Designing a minibinder against molybdopterin synthase

Our target is the catalytic subunit of molybdopterin synthase: MHEQIRPSFALSDAPLQVEALRQALEHPRAGAFASFEGWVRNHNDGRSVAGLRYEAYAALAQAEGQRVLDEAMTRFSILQAQCVHRVGELGIGEMAVWVGVSAAHRGAAFEACRFIIDEVKARVPIWKHEHYLEGDAGWLHPESQ

We start from this 76-residue minibinder: MKKLNFAGLTKEELKKMTASELLAWAQRNEDKLSKEEKVEIINILIEKLDDLTRKERQELIEFVARMMGFDGKYPI

Predicted structure:
């Protein structure tokens, strides 16, 4: 008997609760757990970053995110999977995305976790806008004055 | 109240289109559609998402990005 639990993809406008997310993926038949955390960095393209904003088209993001997780459950021998992506304003070091996978064995857990984050980044309609520390957002005075 | 006229088609006519036909039609008529009309079309396409190819789902995401003003940025 294979005891797969329906995976879930979610958007959250609140800080991610990692301990609760991890606890929800405990499973009596899991011998392995793998996770990925994406964090907001203090730089992008050589510029200092003060924070960023994520926006999503929620209905499409939910549909595409769920399809990624369903594909992972089909492709890999895993028991549970979850992905939560943050939306809204985030500061440096805040967690933007969490992926968790429980499986009987570590190989499938790692492979599925990698698949999920790669496909979420490629397919889910979430956009980011960096807030740079320098206030040079196109401020230029025309030379003719 | 807002009027939804979908560039001369009814909502029922849109729902009878295949997912591929509706997406192509929405792209061709993008400049004639209000934001509210685009949202209704996107909701129909989400219900038919399994009928779109991977390339067409990417085109739908780009259509949504243009409607929202995001210029195709991704969260990579």
């Amino acid at each position: 008997m294979h005891e797969q639990i329906r995976p879930s993809f979610a958007l959250s406008d609140a800080p991610l609760q990692v301990e609760a997310l991890r606890q929800a993926l405990e499973h009596p038949r899991a011998g392995a757990f793998a996770s990925f955390e994406g964090w907001v960095r203090n730089h992008n393209d050589g510029r200092s970053v003060a924070g960023l904003r994520y926006e999503a088209y929620a209905a499409l993001a939910q549909a595409e995110g769920q399809r990624v997780l369903d594909e992972a459950m089909t492709r890999f021998s895993i028991l549970q999977a979850q992905c939560v992506h943050r939306v809204g304003e985030l500061g440096i070091g805040e967690m933007a995305v969490w992926v968790g996978v429980s499986a009987a064995h570590r190989g499938a857990a790692f492979e599925a976790c990698r698949f999920i984050i790669d496909e979420v980044k490629a397919r889910v309609p979430i956009w980011k806008h960096e807030h740079y520390l320098e206030g040079d957002a196109g401020w230029l005075h025309p030379e003719s004055q | 109240m807002k009027k939804l006229n979908f560039a001369g088609l009814t909502k029922e006519e849109l729902k009878k289109m295949t997912a591929s036909e509706l997406l192509a039609w929405a792209q061709r008529n993008e400049d004639k559609l209000s934001k509210e009309e685009k949202v209704e079309i996107i909701n129909i396409l989400i219900e038919k998402l399994d009928d779109l190819t991977r390339k067409e789902r990417q085109e739908l995401i780009e259509f949504v990005a243009r409607m929202m003003g995001f210029d195709g940025k991704y969260p990579i």

The binder's third and fourth helices meet a hydrophobic patch around target Tyr57 and Leu60, bordered by charged Glu64 and Arg67. Beside it runs a target strand carrying Ile126, Trp127 and Lys128. All structures and binding outcomes here are computed, not measured.

1. We begin with Gln58Asp/Pro75Lys. Binder Gln58 grazes target Ala122, while Pro75, in the binder's tail, brushes target Lys121, Ile126 and Trp127. Predicted affinity increases, making this the running best. Asp58 has no lasting contact, but Lys75 lies against target Trp127, and binder Tyr74 gains a backbone hydrogen bond to target Lys128. Removing proline may help the tail pair with the strand, though neither mutation is tested alone.

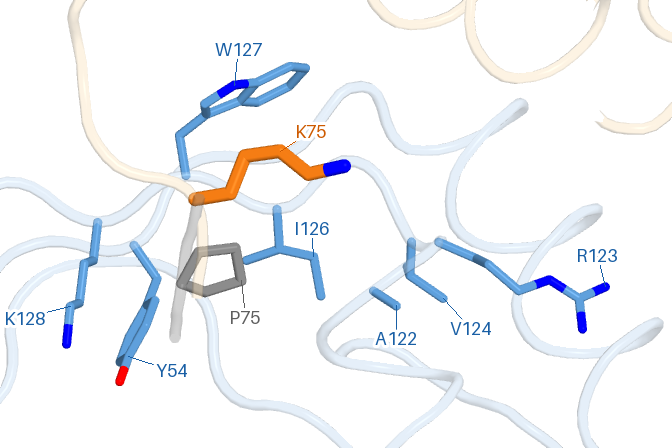
Pro75Lys near target Ile126, Trp127 and Lys128, with the old side chain gray, the new one orange and target residues blue. The close-ups each come from a single predicted structure, whose polar contacts are dashed; some don't hold up in repeat predictions, and the text doesn't count them.

2. In Leu49Arg/Lys73His, the original leucine rests on target Leu60, Ala63 and Arg67, and the lysine hydrogen-bonds to target His129. Predicted binding is far weaker. Arg49 keeps the Ala63 contact but sits near positive Arg67, while His73 only skims target Trp127. Charge repulsion and lost contacts could both contribute.

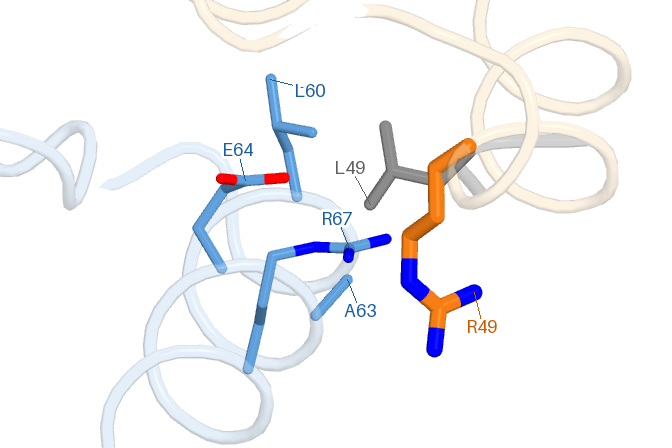
Leu49Arg beside target Leu60, Ala63, Glu64 and Arg67.

3. Val39Asp/Val64Ala changes two neighbors of target Tyr57: binder Val39 scarcely reaches it, and Val64 sits against it. Computed binding goes down. Asp39 hydrogen-bonds to the tyrosine, and Ala64 still touches it. Perhaps the new bond fails to repay the cost of stripping water from a carboxylate.

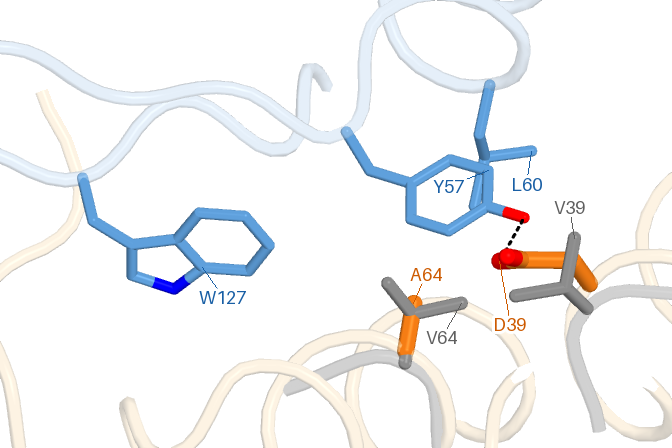
Val39Asp/Val64Ala with target Tyr57, Leu60 and Trp127.

4. Next comes Asn43Ser/Asp71Asn. Binder Asn43 brushes target Tyr57, and Asp71 has no regular partner. Predicted affinity is essentially unchanged, so the running best stays. Neither new residue engages the target, suggesting peripheral positions, although binder Lys75 slips off target Trp127.

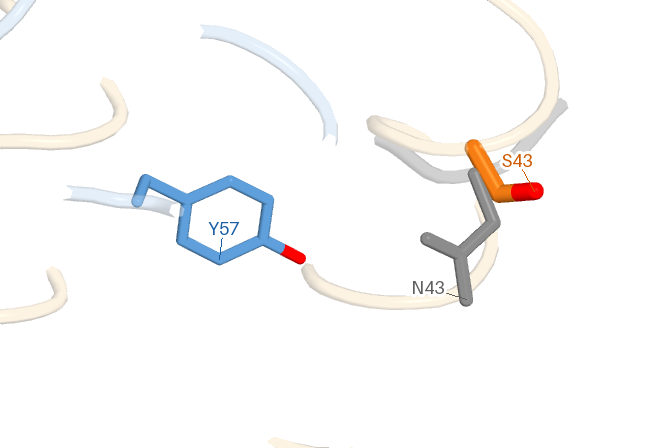
Asn43Ser near target Tyr57.

5. Lys11Leu/Glu12Ala replaces two charged residues in the binder's first helix, neither in steady contact with the target. Computed binding holds about level, and we keep neither mutation. The replacements also stay off the interface, which probably explains the result. Binder Lys75 again loses its contact with target Trp127.

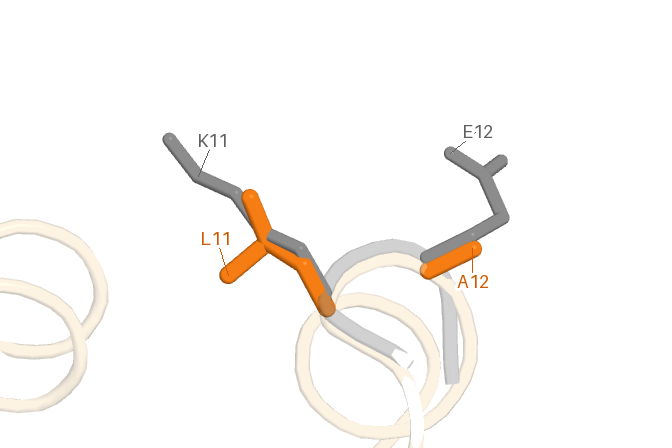
Lys11Leu/Glu12Ala, with no target residue close enough to draw.

6. Now take Phe70Ile/Tyr74Asn. Binder Phe70 leans on target Glu55 and Trp127, and Tyr74 pairs its backbone with target Lys128. Predicted binding is stronger, and both mutations join the running best. The new residues preserve those contacts. Binder Met68 now also meets Glu55 and Trp127, and Lys75 hydrogen-bonds to the backbone of target Lys121, though binder Ile76 leaves target His85. The smaller side chains may together let their neighbors settle closer.

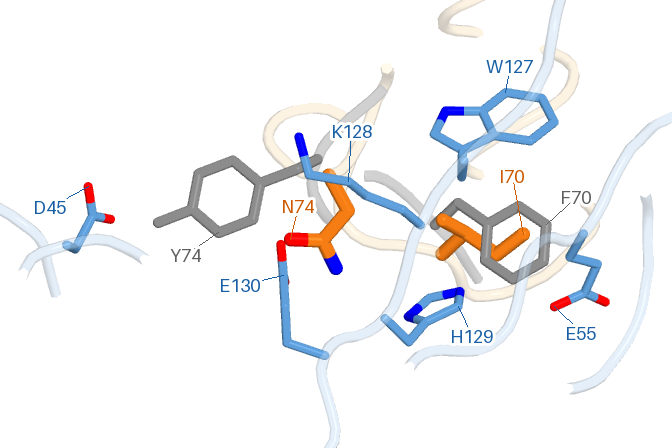
Phe70Ile/Tyr74Asn alongside target Glu55, Trp127 and Lys128.

7. For Met68Val/Ile76Trp, the methionine starts against target Glu55, Tyr57 and Trp127. The terminal isoleucine touches target Tyr54, Lys121 and Ile126 through Lys128, pairing its backbone with Ile126. Predicted affinity decreases. Trp76 keeps that pairing and reaches target His85, Val97, Ile117 and Val120, but leaves Trp127 and Lys128. Val68 merely grazes Tyr57. The lost packing may outweigh what the large ring adds.

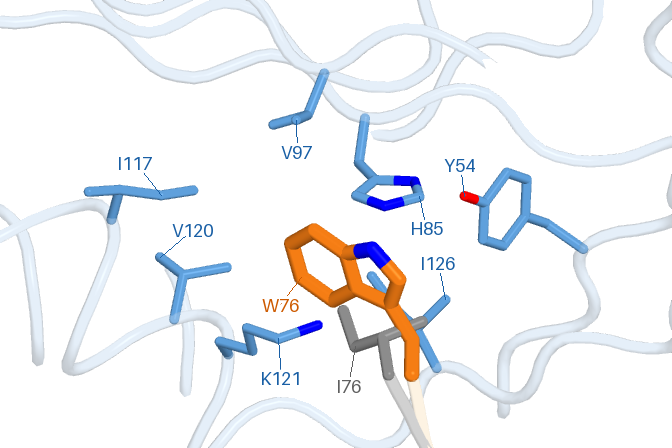
Ile76Trp among target Tyr54, His85, Val120 and Ile126.

8. Val64Ala, this time alone, trims a side chain resting on target Tyr57. Predicted binding is about the same, and valine stays. Ala64 still meets the ring. Binder Ile61 gains target Trp127, while binder Arg54 and Met68 lose target Glu119 and Glu55, respectively. Alanine seems tolerated, which casts suspicion on Val39Asp in variant 3, although the running best has since changed.

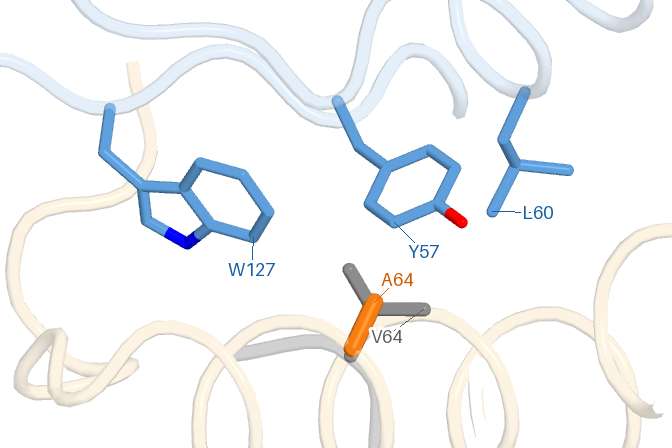
Val64Ala facing target Tyr57, Leu60 and Trp127.

9. Lys75Arg/Ile76Met alters the binder's tip. Lys75 touches target Trp127 and hydrogen-bonds to the target backbone at Lys121, Ala122 and Val124, while Ile76 sits by target Tyr54 and the strand. Computed binding hardly moves, leaving the running best in place. Arg75 retains Ala122 and Trp127, and Met76 keeps the backbone pairing while touching target His85, Val120 and Ile126. Similar chemistry apparently serves about equally well.

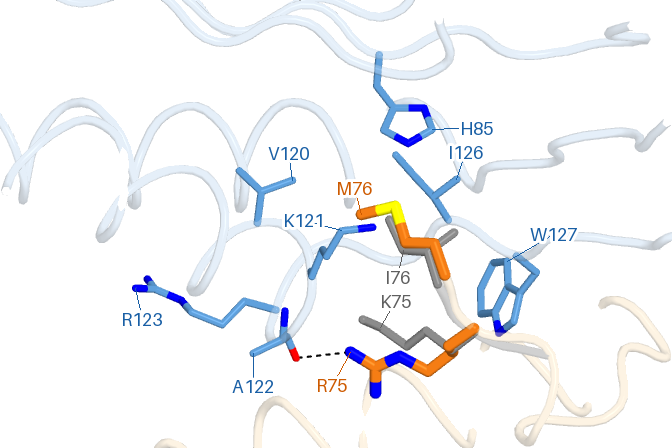
Lys75Arg/Ile76Met with target His85, Ala122, Ile126 and Trp127.

10. In Leu60Ala/Val64His, binder Leu60 initially contacts the target's own Leu60, and Val64 contacts target Tyr57. Predicted affinity decreases sharply. The binder cannot be placed reliably, so we have no new contacts to interpret. Lost hydrophobic packing, crowding by a polar ring, or both could be responsible.

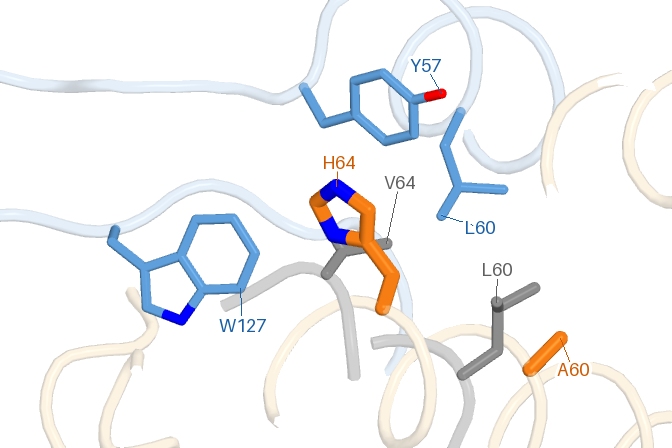
Leu60Ala/Val64His near target Tyr57, Leu60 and Trp127.

11. Consider Arg54Asn/Val64Trp. Binder Arg54 forms a salt bridge with target Glu119 and lies against target Arg123, while Val64 meets target Tyr57. Computed binding goes down steeply. Again no trustworthy arrangement emerges. Tryptophan may be too bulky, but we cannot separate that from removal of the salt bridge.

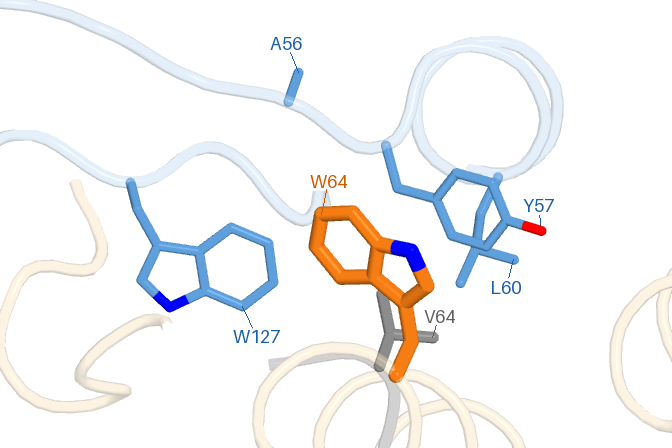
Val64Trp beside target Ala56, Tyr57, Leu60 and Trp127.

12. Ile61Val takes one carbon from a side chain touching target Arg123 and Pro125. Computed binding goes up, and this becomes the running best. Val61 keeps only Pro125, and binder Arg57 now rests against target Arg67. The helix may seat more comfortably, though the contacts offer no clear explanation.

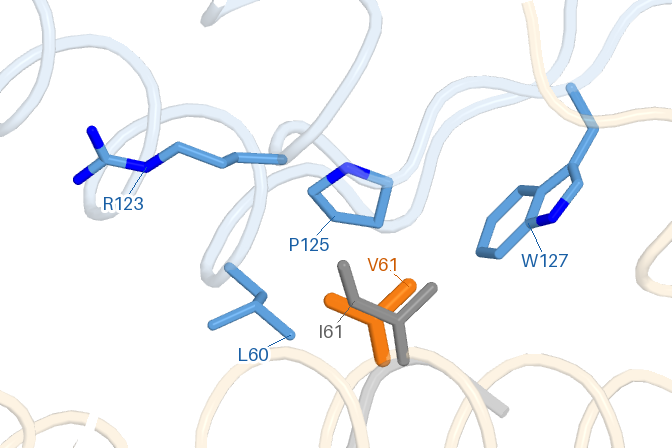
Ile61Val with target Leu60, Arg123, Pro125 and Trp127.

13. Arg57Glu/Lys75Tyr replaces an arginine salt-bridged to target Glu64 and the lysine that contacts target Trp127 and the nearby backbone. Predicted binding is weaker. Glu57 bridges to target Arg67 but lies near negative Glu64, and Tyr75 only brushes target Ile126 and Lys128. Repulsion and the missing hydrogen bonds may outweigh new contacts from binder Asn43 and Ile46 to target Tyr57.

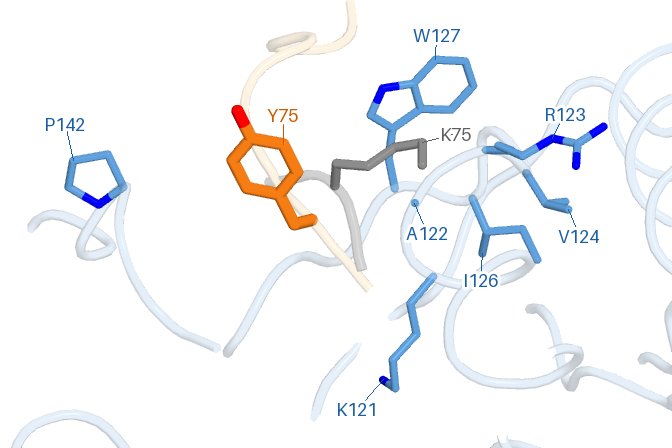
Lys75Tyr near target Lys121, Ala122, Val124 and Trp127.

14. With Ile46Trp/Ile76Leu, we change one isoleucine lying on target Ala59 and Leu60, and another by target Tyr54 and the strand. Predicted affinity decreases greatly. Trp46 keeps both partners and hydrogen-bonds to the Ala59 backbone, and Leu76 retains the strand pairing. However, binder Leu49 loses target Leu60, Glu64 and Arg67. The tryptophan may wedge the helices apart, though its effect is not isolated.

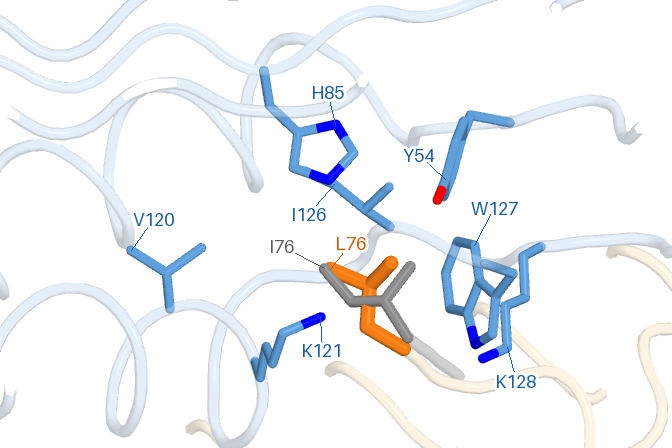
Ile76Leu among target Tyr54, His85, Lys121 and Ile126.

15. Val64Phe puts an aromatic ring where valine touches target Tyr57. Predicted binding is much weaker. Phe64 reaches both Tyr57 and target Trp127, but despite some gains elsewhere, binder Ala65 loses Trp127 and binder Leu49 loses target Glu64 and Arg67. This single mutation suggests that bulk here disturbs the wider fit, consistent with the histidine and tryptophan variants.

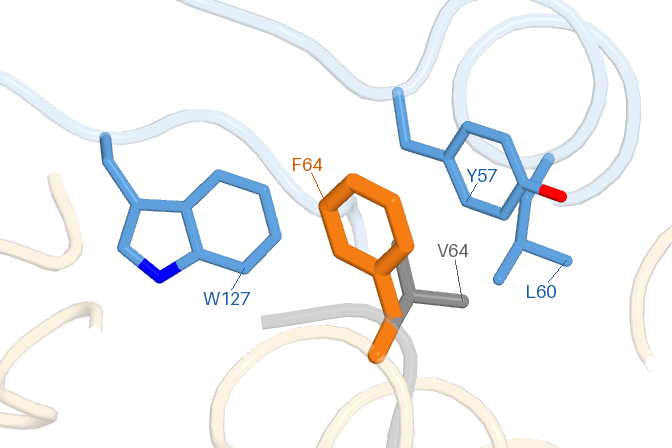
Val64Phe facing target Tyr57, Leu60 and Trp127.

16. Leu49Trp enlarges a residue contacting target Leu60, Ala63, Glu64 and Arg67. Computed binding goes far down. Trp49 hydrogen-bonds to Glu64 but leaves Ala63, and two salt bridges disappear: binder Asp50 to target Arg67, and binder Arg54 to target Glu119. The ring probably needs more room than this surface offers.

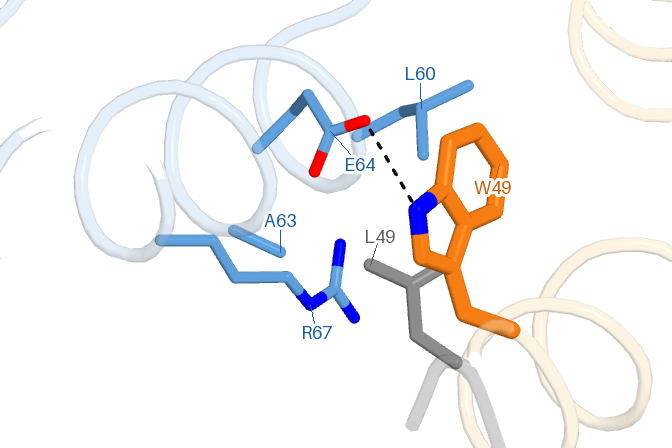
Leu49Trp beside target Leu60, Ala63, Glu64 and Arg67.

17. Leu9Lys changes a binder loop residue with no persistent target contact. Predicted affinity stays about the same, and leucine is retained. Lysine finds no partner either, so this position likely contributes little to the interface.

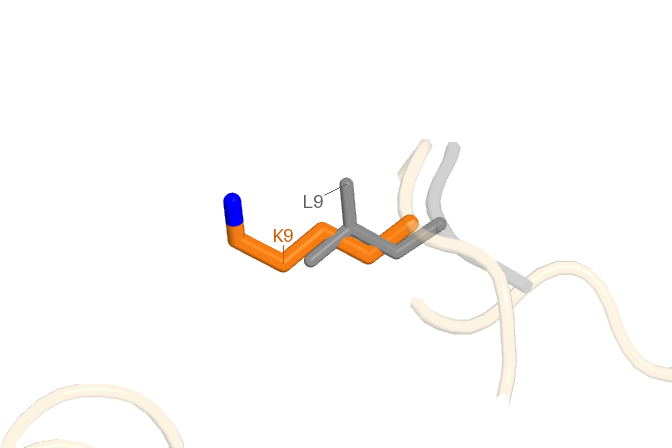
Leu9Lys, with no target residue near enough to show.

18. In Ala65Trp/Lys75Met, both original residues touch target Trp127, and the lysine also hydrogen-bonds to the target backbone. Predicted binding is far weaker. Trp65 still meets Trp127, but the binder shifts, Met75 only skims the strand, and binder Leu49 loses target Glu64 and Arg67. Added bulk and lost hydrogen bonds are both plausible causes.

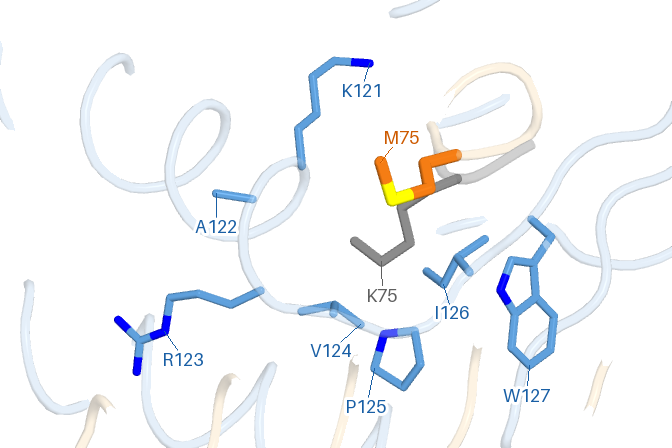
Lys75Met near target Lys121, Ala122, Val124 and Trp127.

The overall best is variant 12, carrying Gln58Asp/Ile61Val/Phe70Ile/Tyr74Asn/Pro75Lys, with far stronger predicted binding than the start: MKKLNFAGLTKEELKKMTASELLAWAQRNEDKLSKEEKVEIINILIEKLDDLTRKERDELVEFVARMMGIDGKNKI

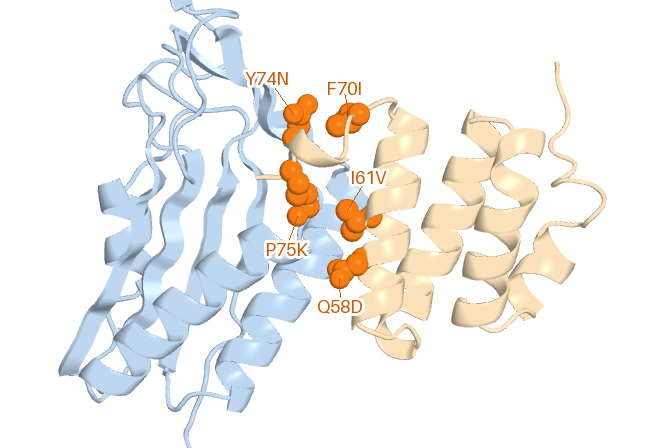
The final complex, with the target pale blue, the binder pale orange and side chains that differ from the start as orange spheres.

So what does this target want? The predictions favor a helical face of modestly sized hydrophobic side chains. Binder Ile46, Leu49 and Leu60 cover the target's Leu60, binder Ile42, Val64 and Met67 surround target Tyr57, and binder Ala65, Met68 and Ile70 meet target Trp127. Against target Pro125, valine is preferred to isoleucine at binder position 61. Around this core, binder Asp50, Arg54 and Arg57 complement the charges of target Arg67, Glu119 and Glu64, respectively.

They also favor a tail that pairs with the target strand through the backbone at positions 74 and 76. Lysine or arginine suits position 75, donating hydrogen bonds to the target backbone, and an aliphatic side chain suits 76.

Above all, the predictions argue against large rings on the helical face, most directly at binder positions 49 and 64, and more tentatively at 46 and 65. In these models, a bigger side chain often gains a contact of its own while costing its neighbors theirs.